# Side-chain replacements in a minibinder against a DUF72 protein

The target was a DUF72 domain-containing protein from Bacillales.

Target sequence: MIYIGLTGWGDHDSLYPPRIGSAQKLFHYASTFPIVELDASFYAVQPERNHEKKWIKDTPDDFQFVVKAYQGMTGHQRGEIPFASKEDMFDAFILSLTPLIREGKLAMVLFQFPPWFDCKKEHVHYLRWCKEKMGDIPCALEFRNRTWFSDEFYEQTLSFMEKEGWIHSVCDEPQVGEGSIPPVIQATHRDKKHWSDFMEGINRAGFTRQTMRIGVK

Starting minibinder: DEEEKFQAENVKNAAKFLRNLIEGGGDDPDSQEEIANFAQELMRMMKQLAQMIRERRQRQRQQ

Co-folded model of the target and the binder:
């Protein structure tokens, strides 16, 4: 089974009846697609009540969310963040996921790193720390810096992701010069039967920033 | 500057999200709190973009 979903549900007006209210869009989205990438969590750590009263309520029991990691967790916000420490930030984010985990609706957390997150020892150590903090929560990893997939580091990066249990998020954007991230197709998750079929579906189908295809066979 | 372009795109997308949040929100306290929290995060993102621009201009003047 290949799960096909989109990034968010708010900006796809062709999917909805005319004059649909924003509060009704997720319910209609979930009647068409079994999965969505939730980007609201990137901009602000969401309160638990949003998951329980809004997103769980409006979706079928088998519906899945890919939750984007908060921008402070990936270093997008390099200045002041609204948390006393990185540990407090991760704890608050993980706590916010509790309703989705309890209801079996959390497919994974997507760590999308910014273009200044390059391949070096400090950043490898940070990735290990992130995985340790996330525990058993499935985590996907998406790079924006080419050094991770340079000829020098390509194989070590894929081996690292497999050994650490990072799901590889394949970017299917058009290749534009040397700054672009090339498509990478390889299963890296430890639970190979379930996640290998899932990642192969994504890798084969491709997906763009605006469209997500997630295959589960 | 790739980093500035990336952050500018993030600010643009966050602004679109905030607009949708306002249009979809009710007048209840929970919706207003959500809008206020998101607006604060957007302000932080905009401050970071402004700082990136200032740092680039400083580097250009010193060269």
């Amino acid at each position: 089974m290949i799960y096909i979903g989109l990034t968010g549900w708010g900006d796809h007006d062709s999917l909805y009846p005319p004059r649909i209210g924003s509060a009704q869009k997720l319910f209609h989205y979930a009647s068409t697609f079994p999965i969505v990438e939730l980007d609201a969590s990137f901009y602000a750590v969401q309160p638990e009540r949003n998951h329980e009263k809004k997103w769980i309520k409006d979706t079928p029991d088998d519906f899945q969310f890919v939750v984007k990691a908060y921008q402070g967790m990936t270093g997008h916000q390099r200045g002041e963040i609204p948390f006393a420490s990185k540990e407090d930030m991760f704890d608050a984010f993980i706590l916010s996921l509790t309703p989705l985990i309890r209801e079996g609706k959390l497919a994974m957390v997507l760590f999308q790193f910014p273009p200044w997150f390059d391949c070096k020892k400090e950043h490898v150590h940070y990735l290990r720390w992130c995985k340790e903090k996330m525990g058993d929560i499935p985590c996907a990893l998406e790079f924006r810096n080419r050094t991770w997939f340079s000829d020098e580091f390509y194989e070590q990066t894929l081996s690292f992701m497999e050994k650490e249990g990072w799901i590889h998020s394949v970017c299917d954007e058009p290749q534009v010069g040397e700054g672009s991230i090339p498509p990478v197709i390889q299963a890296t998750h430890r639970d190979k039967k379930h996640w290998s079929d899932f990642m192969e579906g994504i890798n084969r189908a491709g997906f763009t920033r605006q469209t997500m295809r997630i295959g589960v066979k | 500057d790739e980093e500035e372009k990336f952050q500018a795109e993030n600010v643009k997308n966050a602004a679109k999200f905030l607009r949708n949040l306002i249009e979809g929100g009710g007048d209840d306290p929970d919706s207003q709190e959500e809008i206020a929290n998101f607006a604060q995060e957007l302000m932080r993102m905009m401050k970071q973009l402004a700082q990136m621009i200032r740092e680039r201009r400083q580097r250009q003047r010193q060269q």

All structures and binding outcomes described here were computed predictions, not laboratory measurements.

## Ala14→Gln

The first candidate placed glutamine at Ala14, which sat in the binder's first helix against target Tyr43. Predicted affinity fell sharply, so the starting design remained the baseline. No reliable bound structure emerged; the longer side chain may have lacked room beside the ring.

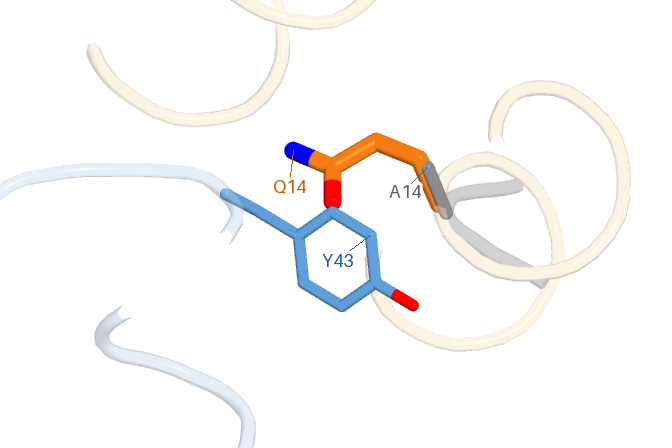
Ala14→Gln overlaid on the earlier pose near target Tyr43, with the old side chain gray, the new one orange and target residues blue. In every panel, a dashed line is a polar contact in that particular model; only those that persist from model to model count as bonds in the text.

## Glu41→Ala

Glu41, in the binder's second helix, lay against target Tyr43, Ala44 and Tyr70 and hydrogen-bonded to Tyr70. With alanine there, the candidate ranked higher and became the baseline. Ala41 only grazed Tyr43 and Ala44, and several contacts elsewhere shifted. Stripping water from the glutamate had probably cost more than its hydrogen bond repaid.

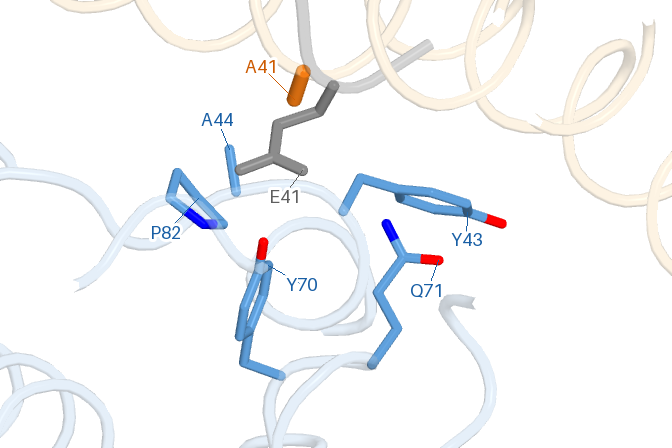
Glu41→Ala beside target Tyr43, Ala44 and Tyr70.

## Phe17→Asn + Ala41→Val

Binder Phe17 rested on target Asp39 and Tyr43, while Ala41 brushed target Tyr43 and Ala44. Replacing both decreased predicted affinity. The binder sat differently, with Asn17 hydrogen-bonded to target Gln71 and Val41 just reaching Tyr43. Lost aromatic packing or valine's branched shape could have been responsible.

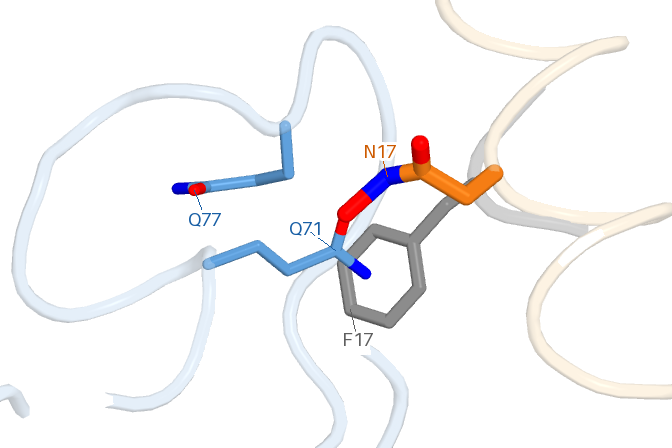
Phe17→Asn near target Gln71 and Gln77, with the old binder overlaid on the new pose.

## Gln48→Asp

Gln48, in the binder's second helix, contacted target loop residues Gln77 and Arg78 and hydrogen-bonded to the latter's backbone. Aspartate left the ranking essentially unchanged and was not kept. It bonded to the backbone of target Gly79 instead, suggesting that the loop could accommodate a shorter polar partner.

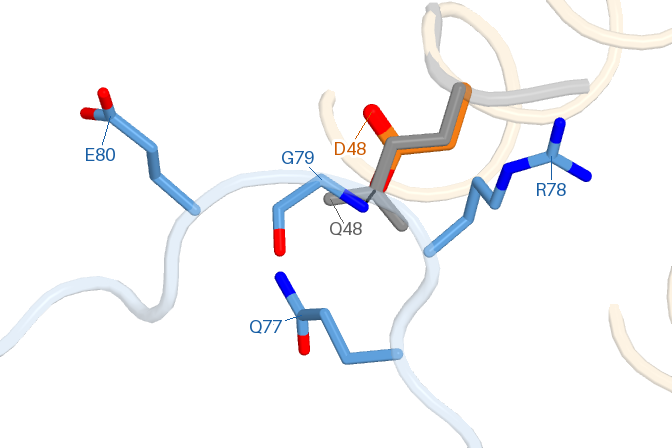
Gln48→Asp beside target Gln77, Arg78 and Gly79.

## Lys16→His + Gln48→Tyr

Binder Lys16 formed a salt bridge with target Asp11, and Gln48 met the target's Arg78 loop. The double replacement ranked far lower and gave no dependable pose. Histidine, usually neutral, may have forfeited the salt bridge, while tyrosine may have crowded the loop.

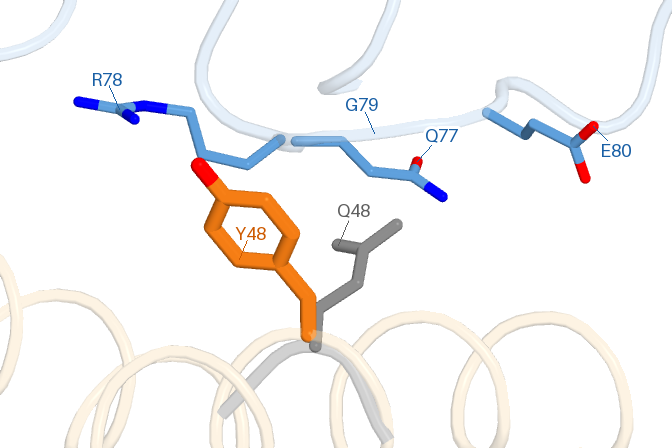
Gln48→Tyr overlaid on the earlier pose near target Gln77 and Arg78.

## Glu3→Asn + Phe6→Tyr + Lys16→Arg

In the binder's first helix, Glu3 paired with target Arg78 and touched Trp116; Phe6 lay against target His76, Pro115 and Trp116; and Lys16 paired with target Asp11. Predicted affinity increased, and all three replacements entered the baseline.

Tyr6 kept the ring's contacts, reached target Pro114 and hydrogen-bonded to target His76 and Gln112. Asn3 retained Trp116 without the salt bridge, and Arg16 still paired with Asp11. The added hydroxyl offered a plausible explanation, although it was not tested alone.

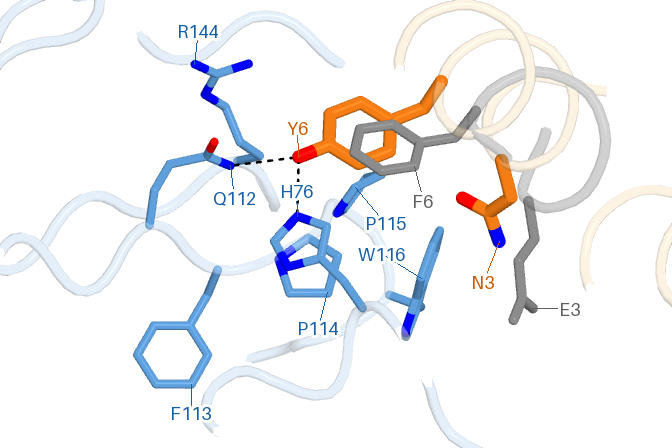
Phe6→Tyr and Glu3→Asn among target His76, Gln112, Pro115 and Trp116.

## Phe17→Tyr

This candidate added a hydroxyl to binder Phe17, which now rested on target Ala40 and Tyr43. It ranked about level with the baseline and was set aside. Tyrosine touched the same residues, so the shared ring probably did the work.

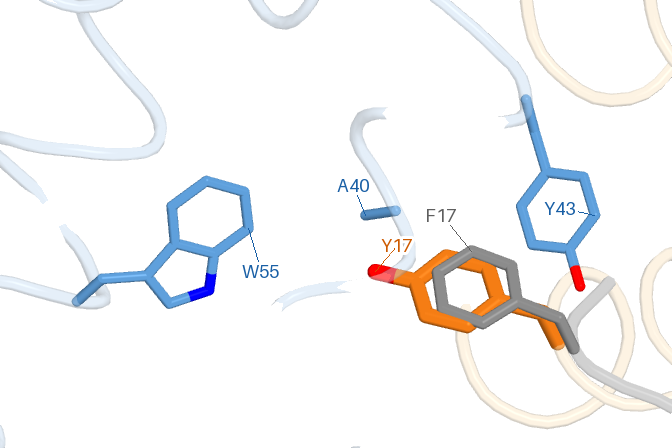
Phe17→Tyr beside target Ala40 and Tyr43.

## Ala14→Val + Asn20→Phe

Binder Ala14 faced target Tyr43, and Asn20 hydrogen-bonded to target Asp11. Enlarging both greatly decreased predicted affinity. Val14 still touched Tyr43, while Phe20 exchanged the hydrogen bond for contact with target Gly10 and Ser22. Binder Tyr6 lost its bond to target Gln112, and binder Phe17 left Tyr43, suggesting that added bulk had nudged the helix.

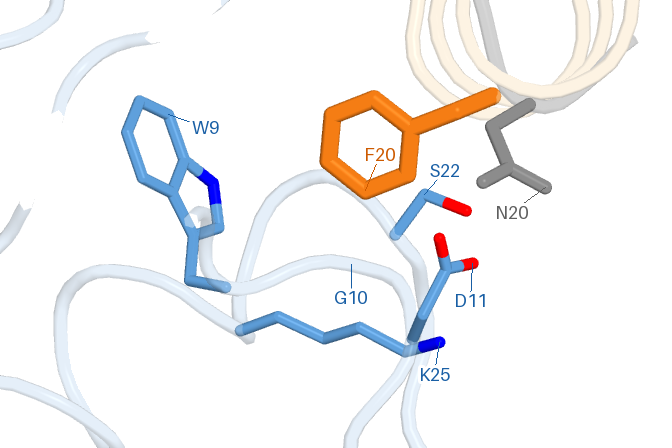
Asn20→Phe near target Gly10, Asp11 and Ser22.

## Asp30→Trp + Gln48→Trp

Binder Asp30 made salt bridges with target Arg49 and Lys53, while Gln48 bonded to the backbone of target His76 and Arg78. With tryptophan at both sites, the candidate ranked far lower. Its placement was uncertain; lost charge pairing, crowding at the loop or both may have contributed.

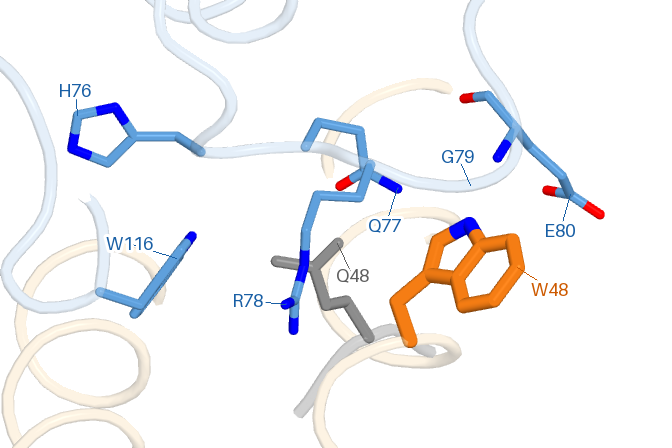
Gln48→Trp overlaid on the earlier pose near target His76, Gln77 and Arg78.

## Asn3→Glu + Tyr6→Asp + Arg54→Glu

Binder Asn3 touched target Trp116, Tyr6 bridged target His76 and the stretch from Gln112 to Trp116, and binder Arg54 had no lasting target contact. Together, the replacements decreased predicted affinity. Glu3 regained its salt bridge with target Arg78, but Asp6 touched only Trp116, and Glu54 stayed unengaged. Losing tyrosine's packing and hydrogen bonds was a likely, though unisolated, cause.

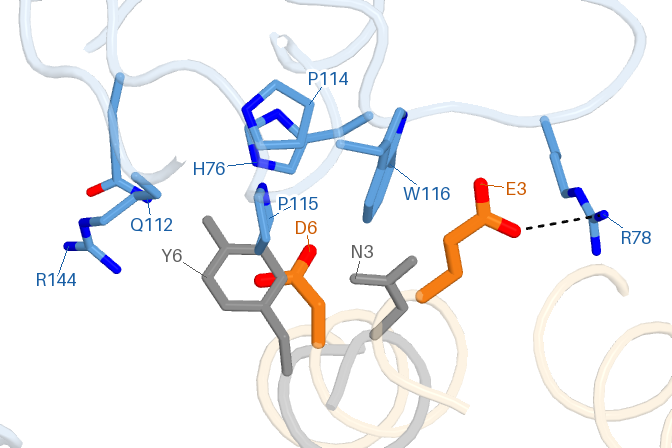
Tyr6→Asp and Asn3→Glu near target His76, Arg78, Gln112 and Trp116.

## Phe38→Leu

Phe38, in the binder's second helix, contacted target Ala40, Tyr43, Ala44 and Gln46. Leucine made little difference to predicted affinity and was not adopted. It retained only Tyr43, implying that hydrophobic contact with this ring sufficed.

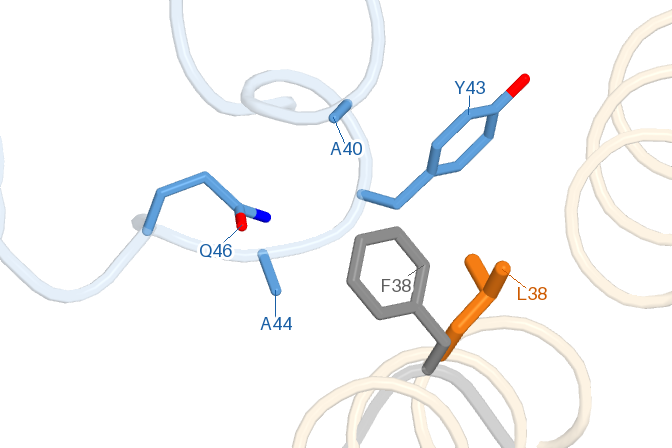
Phe38→Leu beside target Ala40, Tyr43, Ala44 and Gln46.

## Gln48→Tyr

Here tyrosine alone replaced binder Gln48, which bonded to the backbone of target His76 and Arg78. The candidate ranked far lower and could not be placed with confidence. This replacement was therefore harmful by itself, probably because a bulky ring fitted poorly where glutamine and aspartate had reached the backbone.

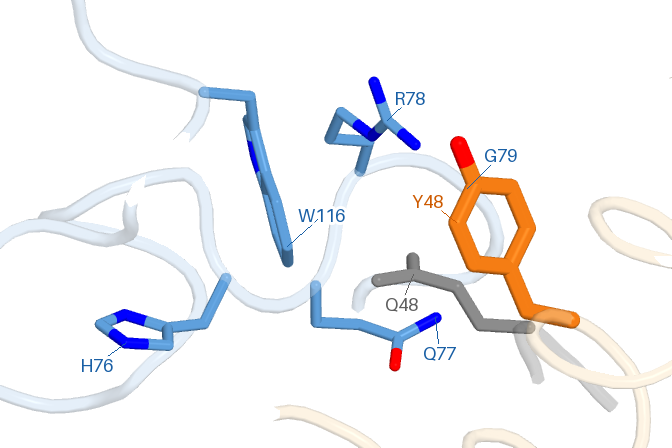
Gln48→Tyr overlaid on the earlier pose beside target His76, Gln77 and Arg78.

## Glu2→Leu + Glu33→Tyr

Binder Glu2 had no consistent target partner, whereas Glu33 formed a salt bridge with target Arg49. Replacing both cut predicted affinity steeply. No trustworthy pose was available to explain this, though the lost charge near Arg49 was a reasonable suspect.

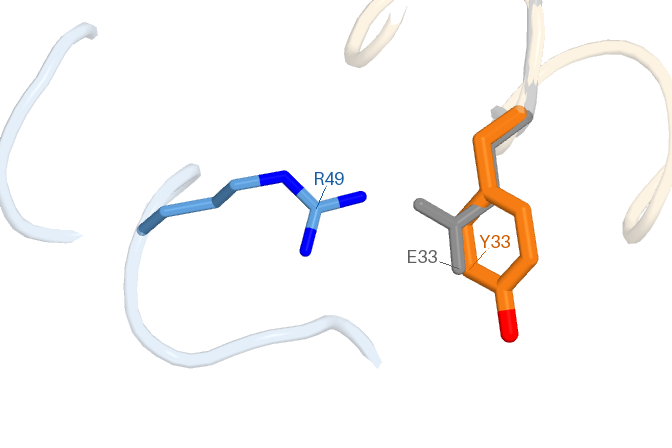
Glu33→Tyr overlaid on the earlier pose near target Arg49.

## Met45→Phe

Binder Met45 lay against target Tyr43 and Gln71. The phenylalanine candidate ranked lower. It kept those partners and added target Phe42, so the contacts did not explain the decline. Flexible methionine may simply have fitted better than a rigid ring.

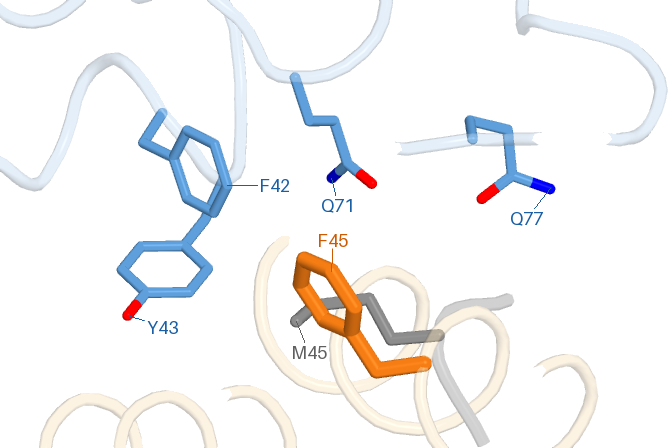
Met45→Phe among target Phe42, Tyr43 and Gln71.

## Ala14→Arg + Asp30→Gln

Binder Ala14 adjoined target Tyr43, and Asp30 paired with target Arg49 and Lys53. Predicted affinity decreased greatly on replacing them, and the binding mode was unresolved. Arginine may have been too large, as suspected for glutamine at position 14, but neutralizing Asp30 could also have mattered.

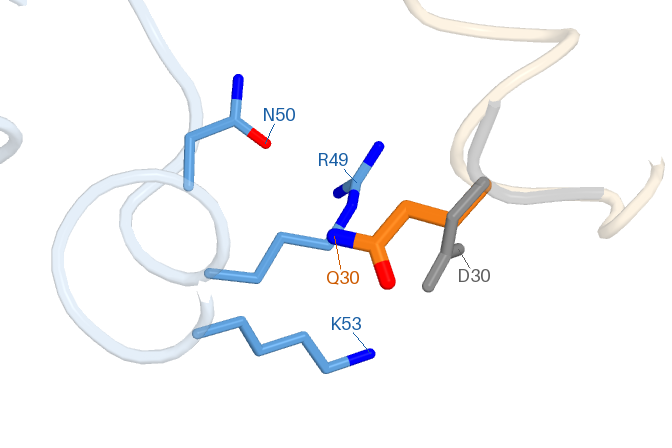
Asp30→Gln overlaid on the earlier pose near target Arg49 and Lys53.

## Glu34→Asp + Phe38→Ile

Binder Glu34 hydrogen-bonded to target Asn50 and paired with target Lys54, while Phe38 covered the patch around target Tyr43. This candidate ranked higher, and both replacements were carried forward.

Asp34 formed a salt bridge with target Arg49, and Ile38 touched only Tyr43. Binder Asp30 gained a backbone hydrogen bond with Arg49, though binder Arg16 lost its salt bridge to target Asp11. Concentrating negative charge around Arg49 may have helped, but isoleucine's contribution could not be separated.

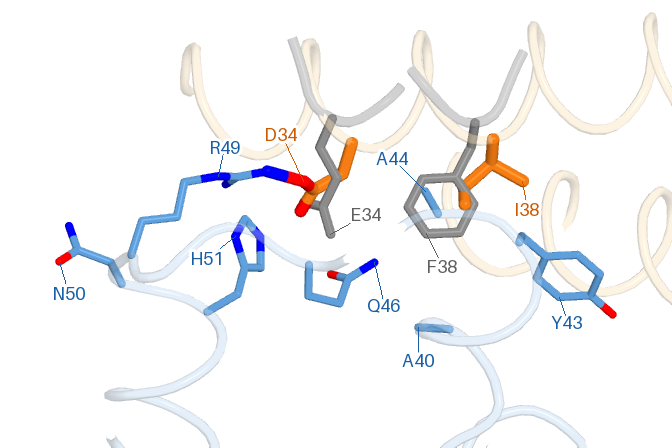
Glu34→Asp and Phe38→Ile near target Tyr43, Arg49 and Asn50.

## Asp34→Gln + Ile38→Gln + Gln48→Tyr

Binder Asp34, Ile38 and Gln48 engaged the target's Arg49, Tyr43 and Arg78 loop, respectively. The triple replacement ranked far lower, without a credible bound arrangement. Tyr48 had been damaging alone and might have sufficed here, leaving the effects of the glutamines unknown.

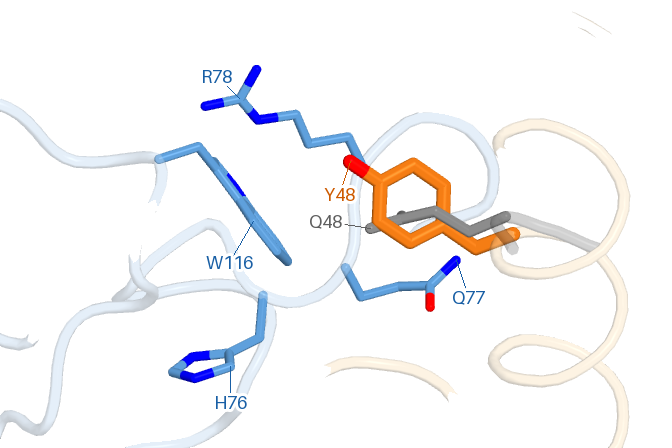
Gln48→Tyr near target His76, Gln77, Arg78 and Trp116.

## The resulting design

The best design carried Glu3→Asn + Phe6→Tyr + Lys16→Arg + Glu34→Asp + Phe38→Ile + Glu41→Ala. It ranked far above the start, with a confidently predicted interface.

Final minibinder: DENEKYQAENVKNAARFLRNLIEGGGDDPDSQEDIANIAQALMRMMKQLAQMIRERRQRQRQQ

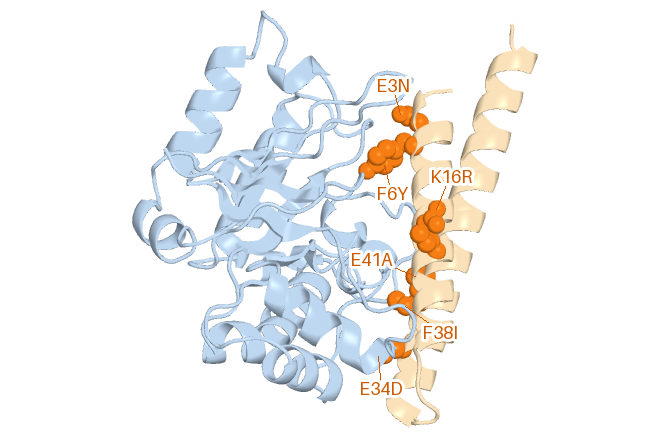
The final complex, with the target pale blue, the binder pale orange and side chains differing from the start as orange spheres.

## What the predictions favored

Around target Tyr43, the predictions favored closely fitted nonpolar binder residues: alanine at 14 and 41, an aromatic ring at 17, a hydrophobic side chain at 38 and methionine over phenylalanine at 45.

Polar contacts flanked this core. In the best design, acidic binder residues at 30, 33 and 34 met target Arg49, while binder Arg16 and Asn20 met target Asp11. Binder Tyr6 lay along target Pro114 to Trp116 and hydrogen-bonded to target His76 and Gln112. Position 48 suited glutamine or aspartate, which could bond to the target's loop backbone.

The clearest things to avoid were long side chains at 14 and aromatic ones at 48. Combined replacements also argued, less directly, against removing the rings at 6 and 17 or the negative charges facing target Arg49.